# Substitutions in a nanobody against an ASCH domain protein

The target is the ASCH domain-containing protein from Morganella morganii.

Target sequence: MKDRIKFSDEMLDAVIDGRKTQTRRLIEPQPSAGTEVSVVNKTFPYKLTDGTIPFADKDGCEKGMLKVISVHIHSIHDISTADAIAEGFDKKSPRHSFMQEWINIYGAHNWIENPWVWVIEFKQIQEG

Starting nanobody, numbered sequentially: EVQLVESGGGLVQAGGSLRLSCVASGITVSKSLLAWYRQPPGNERDWVATIHRGYIDYADSVKGRFTVSRDNAKNTLYLQMNSLEPEDTATYYCWDYVKQIWGQGTLVTVSS

Structure prediction before any mutation:
């Protein structure tokens, strides 16, 4: 299981600034048609401790802690404008900006095939 | 060999309409992830619209005025542009995300 959530430099800044409160991750392997959601949920790859997990830069250097609010499954094309903004794409054309970053990470075929993804909602834990 | 060839550009008065074509070879337009982009004079290329099968998305600046469509028999992608404004002046390109290929572009000039 993965013990931290890594972000690119731009997305890390968005998390720290509170602009990014969602992240989508490709489900690997993709579930077969008809598989129950409860079965797929058991394959969630991140280790949560009391609903929390560290977040890190692309090299794995920890930058803080996230409180995971919810985890659910969507197909990638279900992303709304509000979702894309929550992903940290708050400029003009948020959904298109998200699509470009998704394609950069996973390749264009993983947009075309409309795969199932983990949708992780979170907030940064502020140390007080 | 993959090739995208845009056409249909020209001079049009503000408020007018124009339809651009992107004829493809080496790919099947009905199955491809394709986009229209435009490059205003002296500026960077801006995204206009993306289409793949039933997935269609538009830039806010063109929503309600521009429509993307396809003719599968002609293997052609279209951009219908209505209510044209001078800020729509640009060279328009089609783009294939998988093949990473641009067309040569077609110039649209909207006069006031």
């Amino acid at each position: 299981m993965k013990d931290r959530i890594k972000f690119s430099d731009e997305m890390l800044d968005a998390v720290i600034d509170g602009r990014k409160t969602q992240t989508r991750r490709l489900i690997e392997p993709q579930p077969s048609a008809g598989t129950e959601v409860s079965v797929v949920n058991k394959t969630f790859p991140y280790k949560l401790t009391d609903g929390t997990i560290p977040f890190a830069d692309k090299d794995g250097c920890e930058k803080g802690m996230l409180k995971v609010i919810s985890v659910h499954i969507h197909s990638i094309h279900d992303i709304s404008t509000a979702d894309a903004i929550a992903e940290g794409f708050d400029k003009k054309s948020p959904r298109h900006s998200f699509m470009q970053e998704w394609i950069n990470i996973y390749g264009a075929h993983n947009w075309i095939e409309n795969p199932w993804v983990w949708v992780i909602e979170f907030k940064q834990i502020q140390e007080g | 060999e993959v090739q995208l060839v845009e056409s249909g550009g020209g001079l049009v008065q503000a408020g007018g309409s124009l339809r651009l074509s992107c004829v493809a070879s080496g790919i099947t337009v009905s199955k491809s992830l394709l986009a229209w982009y435009r490059q205003p004079p002296g500026n960077e290329r801006d995204w206009v619209a993306t289409i793949h099968r039933g997935y269609i998305d538009y830039a806010d600046s063109v929503k309600g005025r521009f429509t993307v469509s396809r003719d599968n028999a002609k293997n052609t992608l279209y951009l219908q542009m209505n209510s044209l404004e001078p800020e729509d002046t640009a060279t328009y390109y089609c783009w294939d995300y998988v093949k990473q290929i641009w067309g040569q572009g077609t110039l649209v000039t909207v006069s006031s």

All structures and outcomes here are computed predictions, not laboratory measurements.

## Round 1: Tyr55Trp/Tyr97Lys

Q: The binder's Tyr55, in CDR2, rests against target His77 and Trp111. Its Tyr97, in CDR3, hydrogen-bonds to target His96 and touches Met99. What does Tyr55Trp/Tyr97Lys do?

A: Predicted affinity is about the same, so the starting nanobody remains the working design. Trp55 adds target Ile79 and Arg95, while Lys97 trades the tyrosine's partners for Ile103. A gain and a loss may cancel.

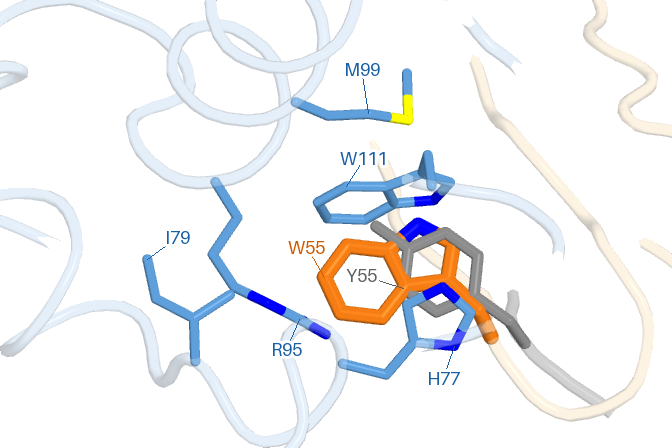
Tyr55Trp near target His77, Ile79, Arg95 and Trp111, with the old side chain gray, the new one orange and target residues blue. Dashes in these pictures mark polar contacts in a single prediction; some don't hold up in repeat predictions, and the text doesn't count them.

## Round 2: Thr28Asp/Gln100Glu

Q: Neither binder Thr28 (CDR1) nor binder Gln100 (CDR3) contacts the target steadily. How does Thr28Asp/Gln100Glu fare?

A: Predicted affinity is higher, and both substitutions are kept. Neither new residue makes lasting contact. Elsewhere, binder His52 gains a hydrogen bond to the target's Ile112 backbone and framework Trp47 loses one to target His96, but the contacts offer no clear explanation.

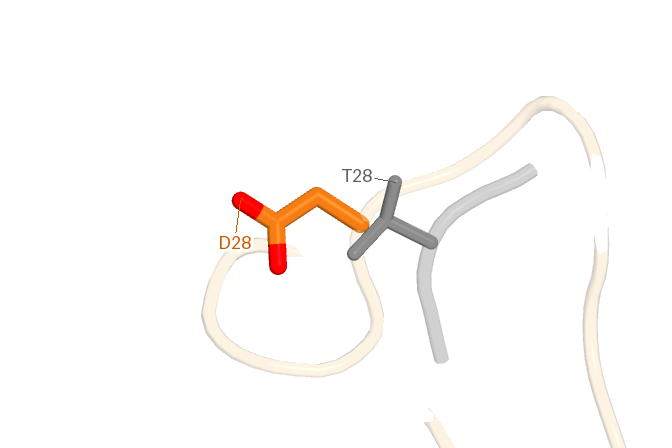
Thr28Asp, with no target residue near enough to draw.

## Round 3: Tyr55Trp/Val98Ala

Q: Binder Tyr55 now meets target His77, Met99 and Trp111, while Val98 in CDR3 lies against target Ala108 and His109. What follows from Tyr55Trp/Val98Ala?

A: The pair gives higher predicted affinity and joins the working design. Trp55 keeps the tyrosine's partners, reaches target Arg95 and hydrogen-bonds to the His77 backbone. Ala98 only grazes the target. The broader ring plausibly covers this patch better, though either substitution could contribute.

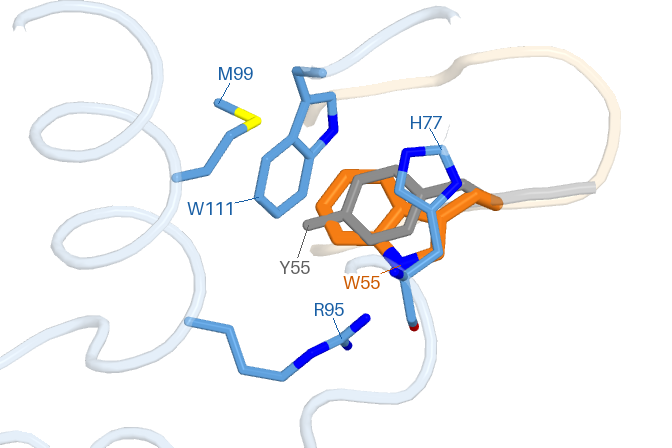
Tyr55Trp among target His77, Arg95, Met99 and Trp111.

## Round 4: Asp57Gln/Tyr97Phe

Q: Binder Asp57 (CDR2) lies against target Arg95, forms a salt bridge with it and hydrogen-bonds to the His96 backbone. Binder Tyr97 touches target Met99 and Ile103. What about Asp57Gln/Tyr97Phe?

A: Predicted affinity is far lower, and the pair is dropped. Phe97 retains both partners, but Gln57 only brushes Arg95. Losing the charge pairing is the likelier cause.

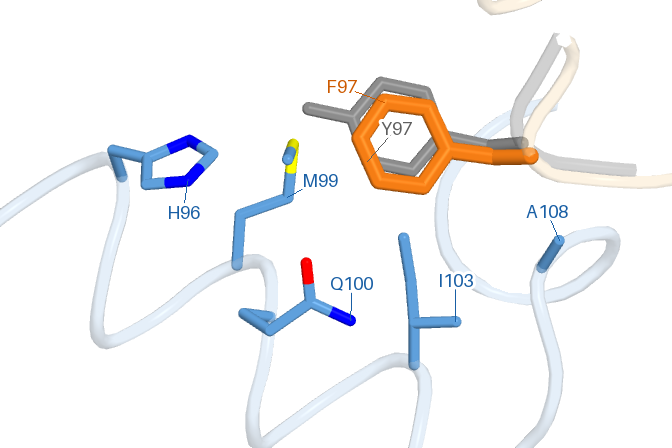
Tyr97Phe beside target His96, Met99 and Ile103.

## Round 5: Trp55Ser/Ala59Ser

Q: Binder Trp55 spans target His77, Arg95, Met99 and Trp111, and Ala59 in CDR2 grazes target Ser93. Where does Trp55Ser/Ala59Ser lead?

A: To lower predicted affinity, so neither is kept. Ser59 sits much as alanine does, while Ser55 retains only faint contact with Arg95. Serine is probably too small to replace the ring.

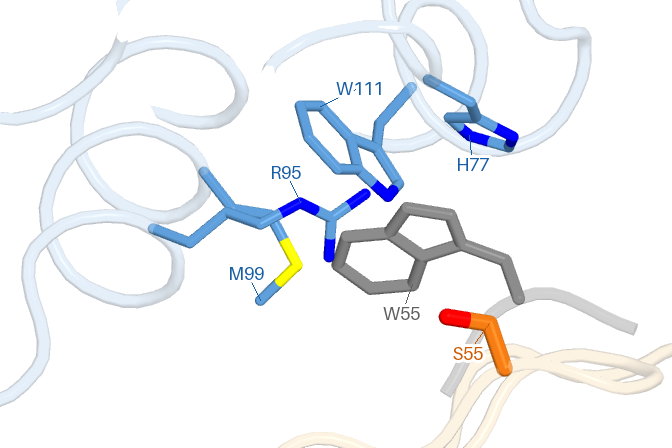
Trp55Ser with target His77, Arg95, Met99 and Trp111.

## Round 6: Lys31Asn/Tyr97His

Q: Binder Lys31 (CDR1) skims target Ile112, and binder Tyr97 leans on Met99 and Ile103. What does Lys31Asn/Tyr97His bring?

A: Predicted affinity comes out lower, and the working design stands. Asn31 still skims Ile112, but His97 loses Ile103. A smaller, more polar ring may suit this hydrophobic surface less well.

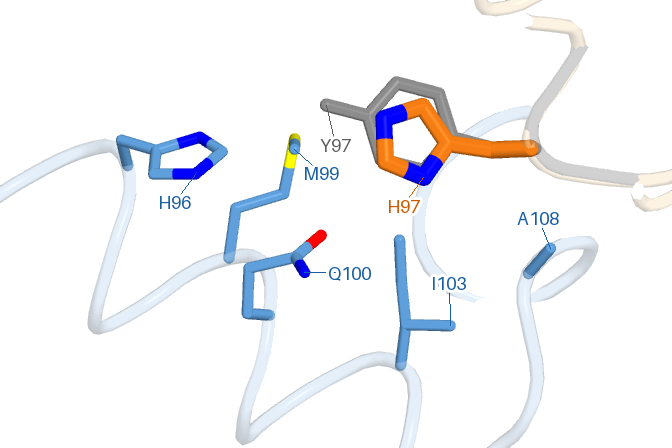
Tyr97His near target His96, Met99 and Ile103.

## Round 7: Leu33Lys/Asp57Met

Q: Binder Leu33 (CDR1) nestles among target Met99, Trp111 and Ile112, while binder Asp57 pairs with Arg95. How does Leu33Lys/Asp57Met compare?

A: Its predicted affinity is far lower, and it is discarded. No reliable bound arrangement emerges, so new contacts cannot be read. Putting a charge among hydrophobic residues and removing Arg95's partner could both hurt.

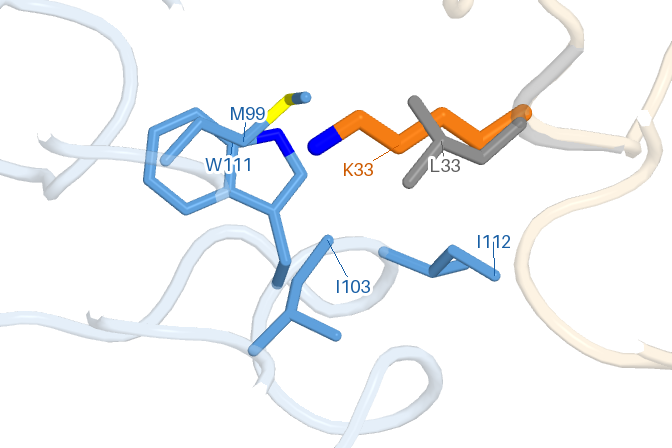
Leu33Lys overlaid on the earlier design's pose, near target Met99, Ile103, Trp111 and Ile112.

## Round 8: Leu33Ile/Asp57Glu

Q: With binder Leu33 in that same hydrophobic patch and Asp57 at target Arg95, what happens with Leu33Ile/Asp57Glu?

A: Predicted affinity is lower, so both are set aside. Ile33 keeps leucine's partners. Glu57 keeps the salt bridge but loses the hydrogen bond to the target's His96 backbone, although other contacts with His96 appear. Side-chain length and branching may matter even when the chemistry is conserved.

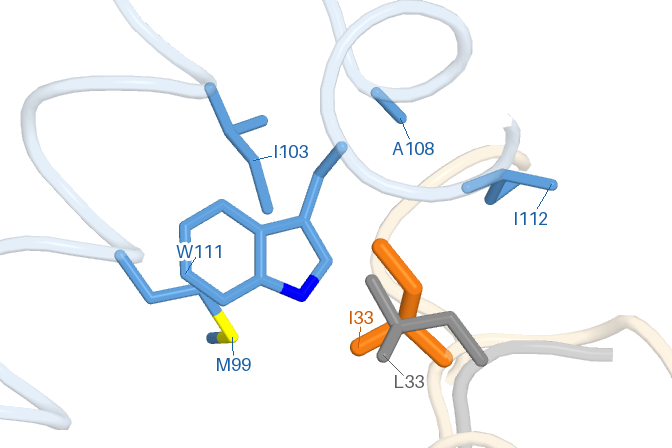
Leu33Ile among target Met99, Trp111 and Ile112.

## Round 9: Trp55Tyr/Asp57Ser

Q: Binder Trp55 and Asp57 share target Arg95, and the tryptophan also covers His77, Met99 and Trp111. What comes of Trp55Tyr/Asp57Ser?

A: Much lower predicted affinity rules out the pair. Tyr55 hydrogen-bonds to Arg95 but leaves the other partners, and Ser57 makes no stable contact. Weakening neighboring anchors together probably accounts for the drop.

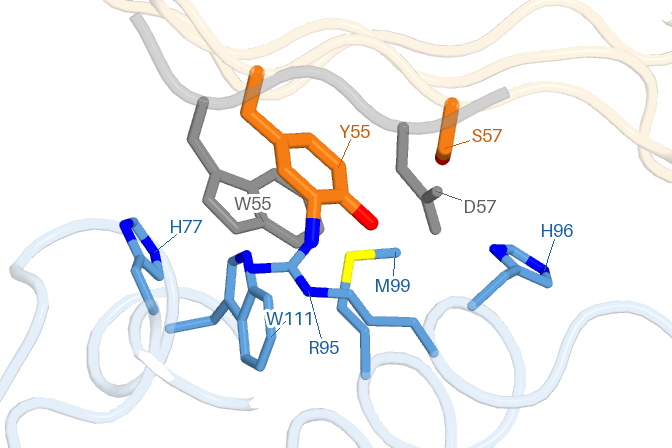
Trp55Tyr/Asp57Ser around target His77, Arg95 and His96.

## Round 10: Leu33Ile/Ala59His

Q: Binder Leu33 contacts target Met99, Trp111 and Ile112, and binder Ala59 just reaches Ser93. What is the effect of Leu33Ile/Ala59His?

A: Predicted affinity is lower, and nothing carries forward. Both positions keep their partners, so the contacts do not explain it. Ile33 also features in round 8, which casts suspicion on its branching without isolating it.

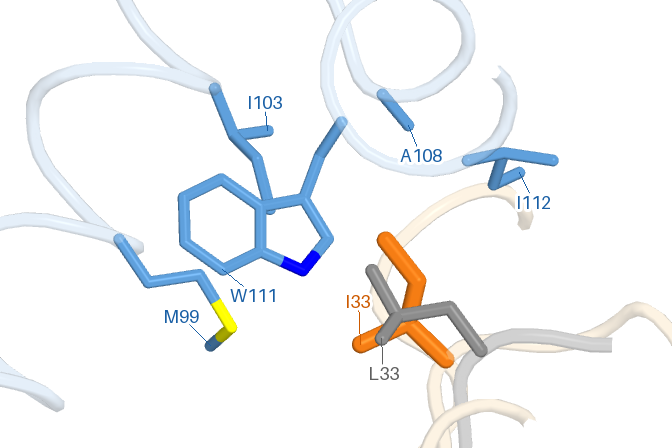
Leu33Ile facing target Met99, Ile103, Trp111 and Ile112.

## Round 11: Tyr97Phe/Ala98Val

Q: Binder Tyr97 rests on target Met99 and Ile103, while binder Ala98 brushes Ala108, His109 and Ile112. How does Tyr97Phe/Ala98Val do?

A: The variant has lower predicted affinity and is dropped. Phe97 holds the same partners and Val98 stays peripheral. The missing hydroxyl or valine's bulk may matter, but the contacts leave this open.

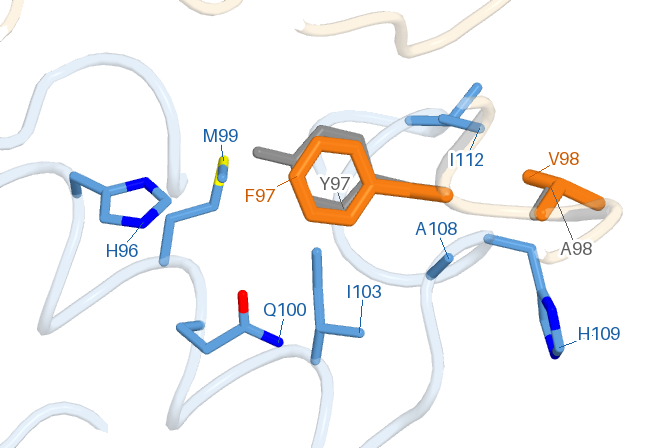
Tyr97Phe/Ala98Val near target Met99, Ile103, Ala108 and Ile112.

## Round 12: Trp55Gln/Asp57Leu

Q: Binder Trp55 covers target His77, Arg95, Met99 and Trp111, beside the Asp57 salt bridge. What results from Trp55Gln/Asp57Leu?

A: Predicted affinity is far lower, leaving the working design unchanged. Gln55 holds only His77, with a hydrogen bond, and Leu57 scarcely meets Arg95. That bond apparently cannot replace both aromatic surface and charge pairing.

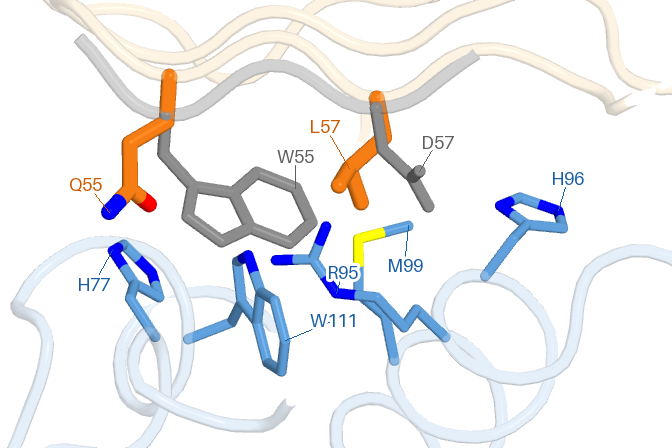
Trp55Gln/Asp57Leu beside target His77, Arg95 and Trp111.

## Round 13: Leu33Arg/Ile56Ser

Q: Binder Leu33 sits against target Met99, Trp111 and Ile112, and Ile56 in CDR2 grazes target Arg95. What does Leu33Arg/Ile56Ser do?

A: With far lower predicted affinity, it is discarded. The binder shifts: Arg33 meets target Ile103 instead, Ser56 has no steady partner, and framework Asp46 forms a salt bridge with target Lys92. The hydrophobic patch probably accommodates arginine poorly.

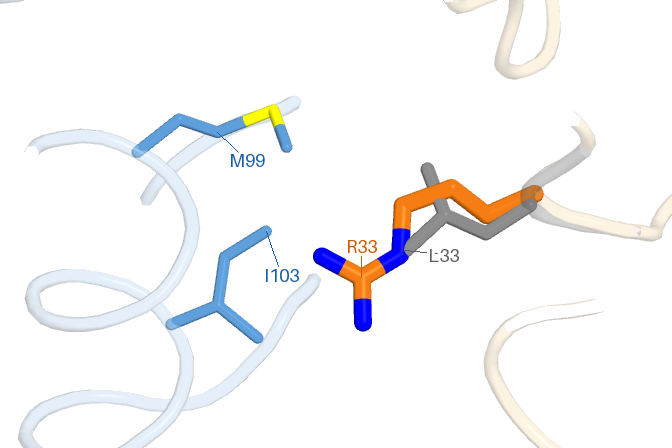
Leu33Arg near target Met99 and Ile103, with the old binder overlaid on the new pose.

## Round 14: Leu33Phe/Trp55Asn

Q: Binder Leu33 and Trp55 both touch target Met99 and Trp111. How does Leu33Phe/Trp55Asn fare?

A: Predicted affinity is much lower, and neither stays. Phe33 adds target Ile103, but Asn55 disengages and binder Asp57 loses its backbone hydrogen bond to target His96. The missing ring at 55 is a likely cause, and crowding by Phe33 may contribute.

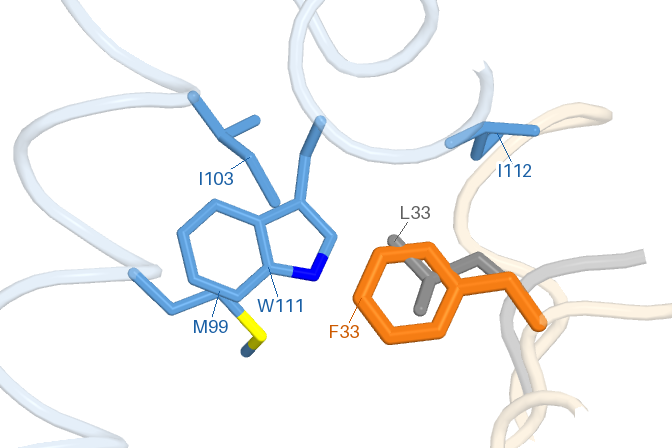
Leu33Phe among target Met99, Ile103, Trp111 and Ile112.

## Round 15: His52Thr/Ile56Trp

Q: Binder His52 (CDR2) touches target Ile112 and hydrogen-bonds to its backbone, while binder Ile56 skims Arg95. What follows from His52Thr/Ile56Trp?

A: Predicted affinity is higher, and both enter the working design. Each new residue touches the target only lightly. Binder Leu33 gains target Ile103, and binder Trp47 and Tyr97 hydrogen-bond to His96, though Trp55 loses its bond to target His77. The benefit may be indirect, through a resettled interface.

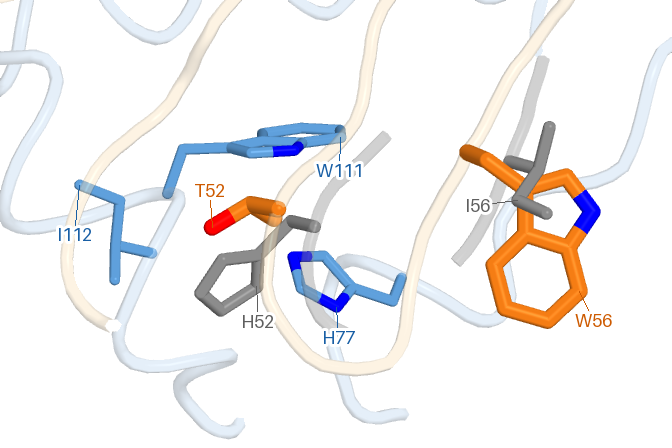
His52Thr/Ile56Trp with target His77, Trp111 and Ile112.

## Round 16: Arg53Leu/Ala98Arg

Q: Binder Arg53 (CDR2) brushes target His77, and binder Ala98 brushes Ala108. What about Arg53Leu/Ala98Arg?

A: Predicted affinity is essentially unchanged, so the working design stays. Leu53 remains marginal. Arg98 settles against Ala108, perhaps offset by the loss of the Trp47 and Tyr97 hydrogen bonds to target His96.

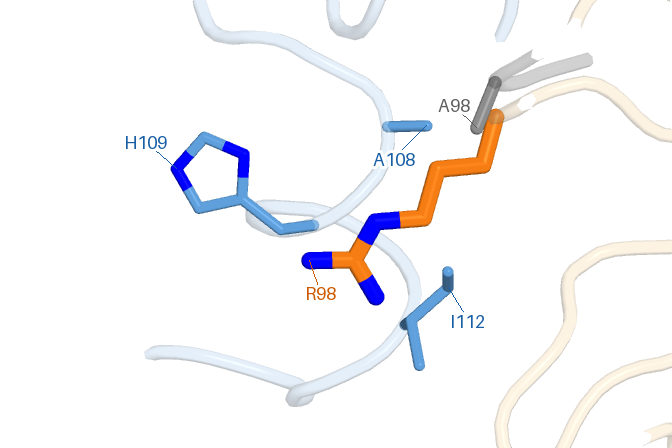
Ala98Arg beside target Ala108, His109 and Ile112.

## Round 17: Trp55Tyr/Tyr97Met

Q: Binder Trp55 contacts target His77, Arg95, Met99 and Trp111. Binder Tyr97 hydrogen-bonds to His96 and touches Met99 and Ile103. Where does Trp55Tyr/Tyr97Met lead?

A: Predicted affinity is lower, and the pair is dropped. Tyr55 keeps only His77 and Trp111, and Met97 only Met99. Reduced coverage at both positions plausibly explains it.

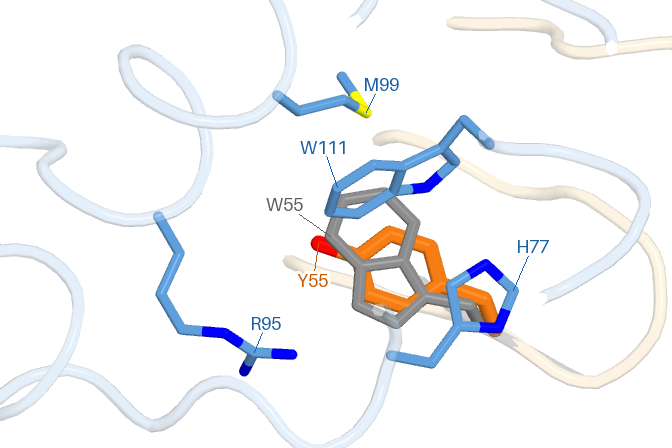
Trp55Tyr near target His77, Arg95, Met99 and Trp111.

## What the predictions favor

The best design overall carries Thr28Asp/His52Thr/Tyr55Trp/Ile56Trp/Val98Ala/Gln100Glu, and its predicted affinity is far higher than the starting nanobody's.

Final sequence: EVQLVESGGGLVQAGGSLRLSCVASGIDVSKSLLAWYRQPPGNERDWVATITRGWWDYADSVKGRFTVSRDNAKNTLYLQMNSLEPEDTATYYCWDYAKEIWGQGTLVTVSS

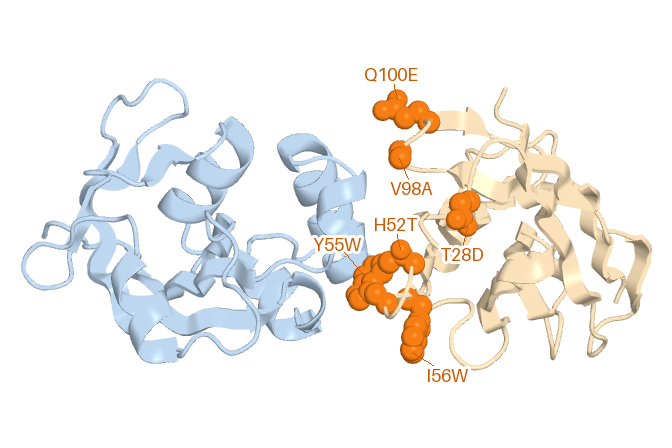
The whole final complex, with the target pale blue, the binder pale orange and side chains that differ from the start as orange spheres.

Binder positions 33, 47, 55, 57 and 97 carry a confidently modelled interface on a mostly helical site. Because substitutions come in pairs, individual preferences are inferences.

The predictions favor leucine at 33 against target Met99, Ile103, Trp111 and Ile112, and tryptophan at 55 across His77, Arg95, Met99 and Trp111. They favor a short acid, aspartate, at 57 for target Arg95, and tyrosine at 97 to cover Met99 and Ile103 while hydrogen-bonding to His96. Framework Trp47, never varied, lies against target Ser93 and His96. Positions with little direct contact can also matter.

They disfavor positive charge at 33, small polar residues at 55 and loss of the acid at 57. Even conservative replacements of Leu33, Asp57 or Tyr97 appear only in variants with lower predicted affinity.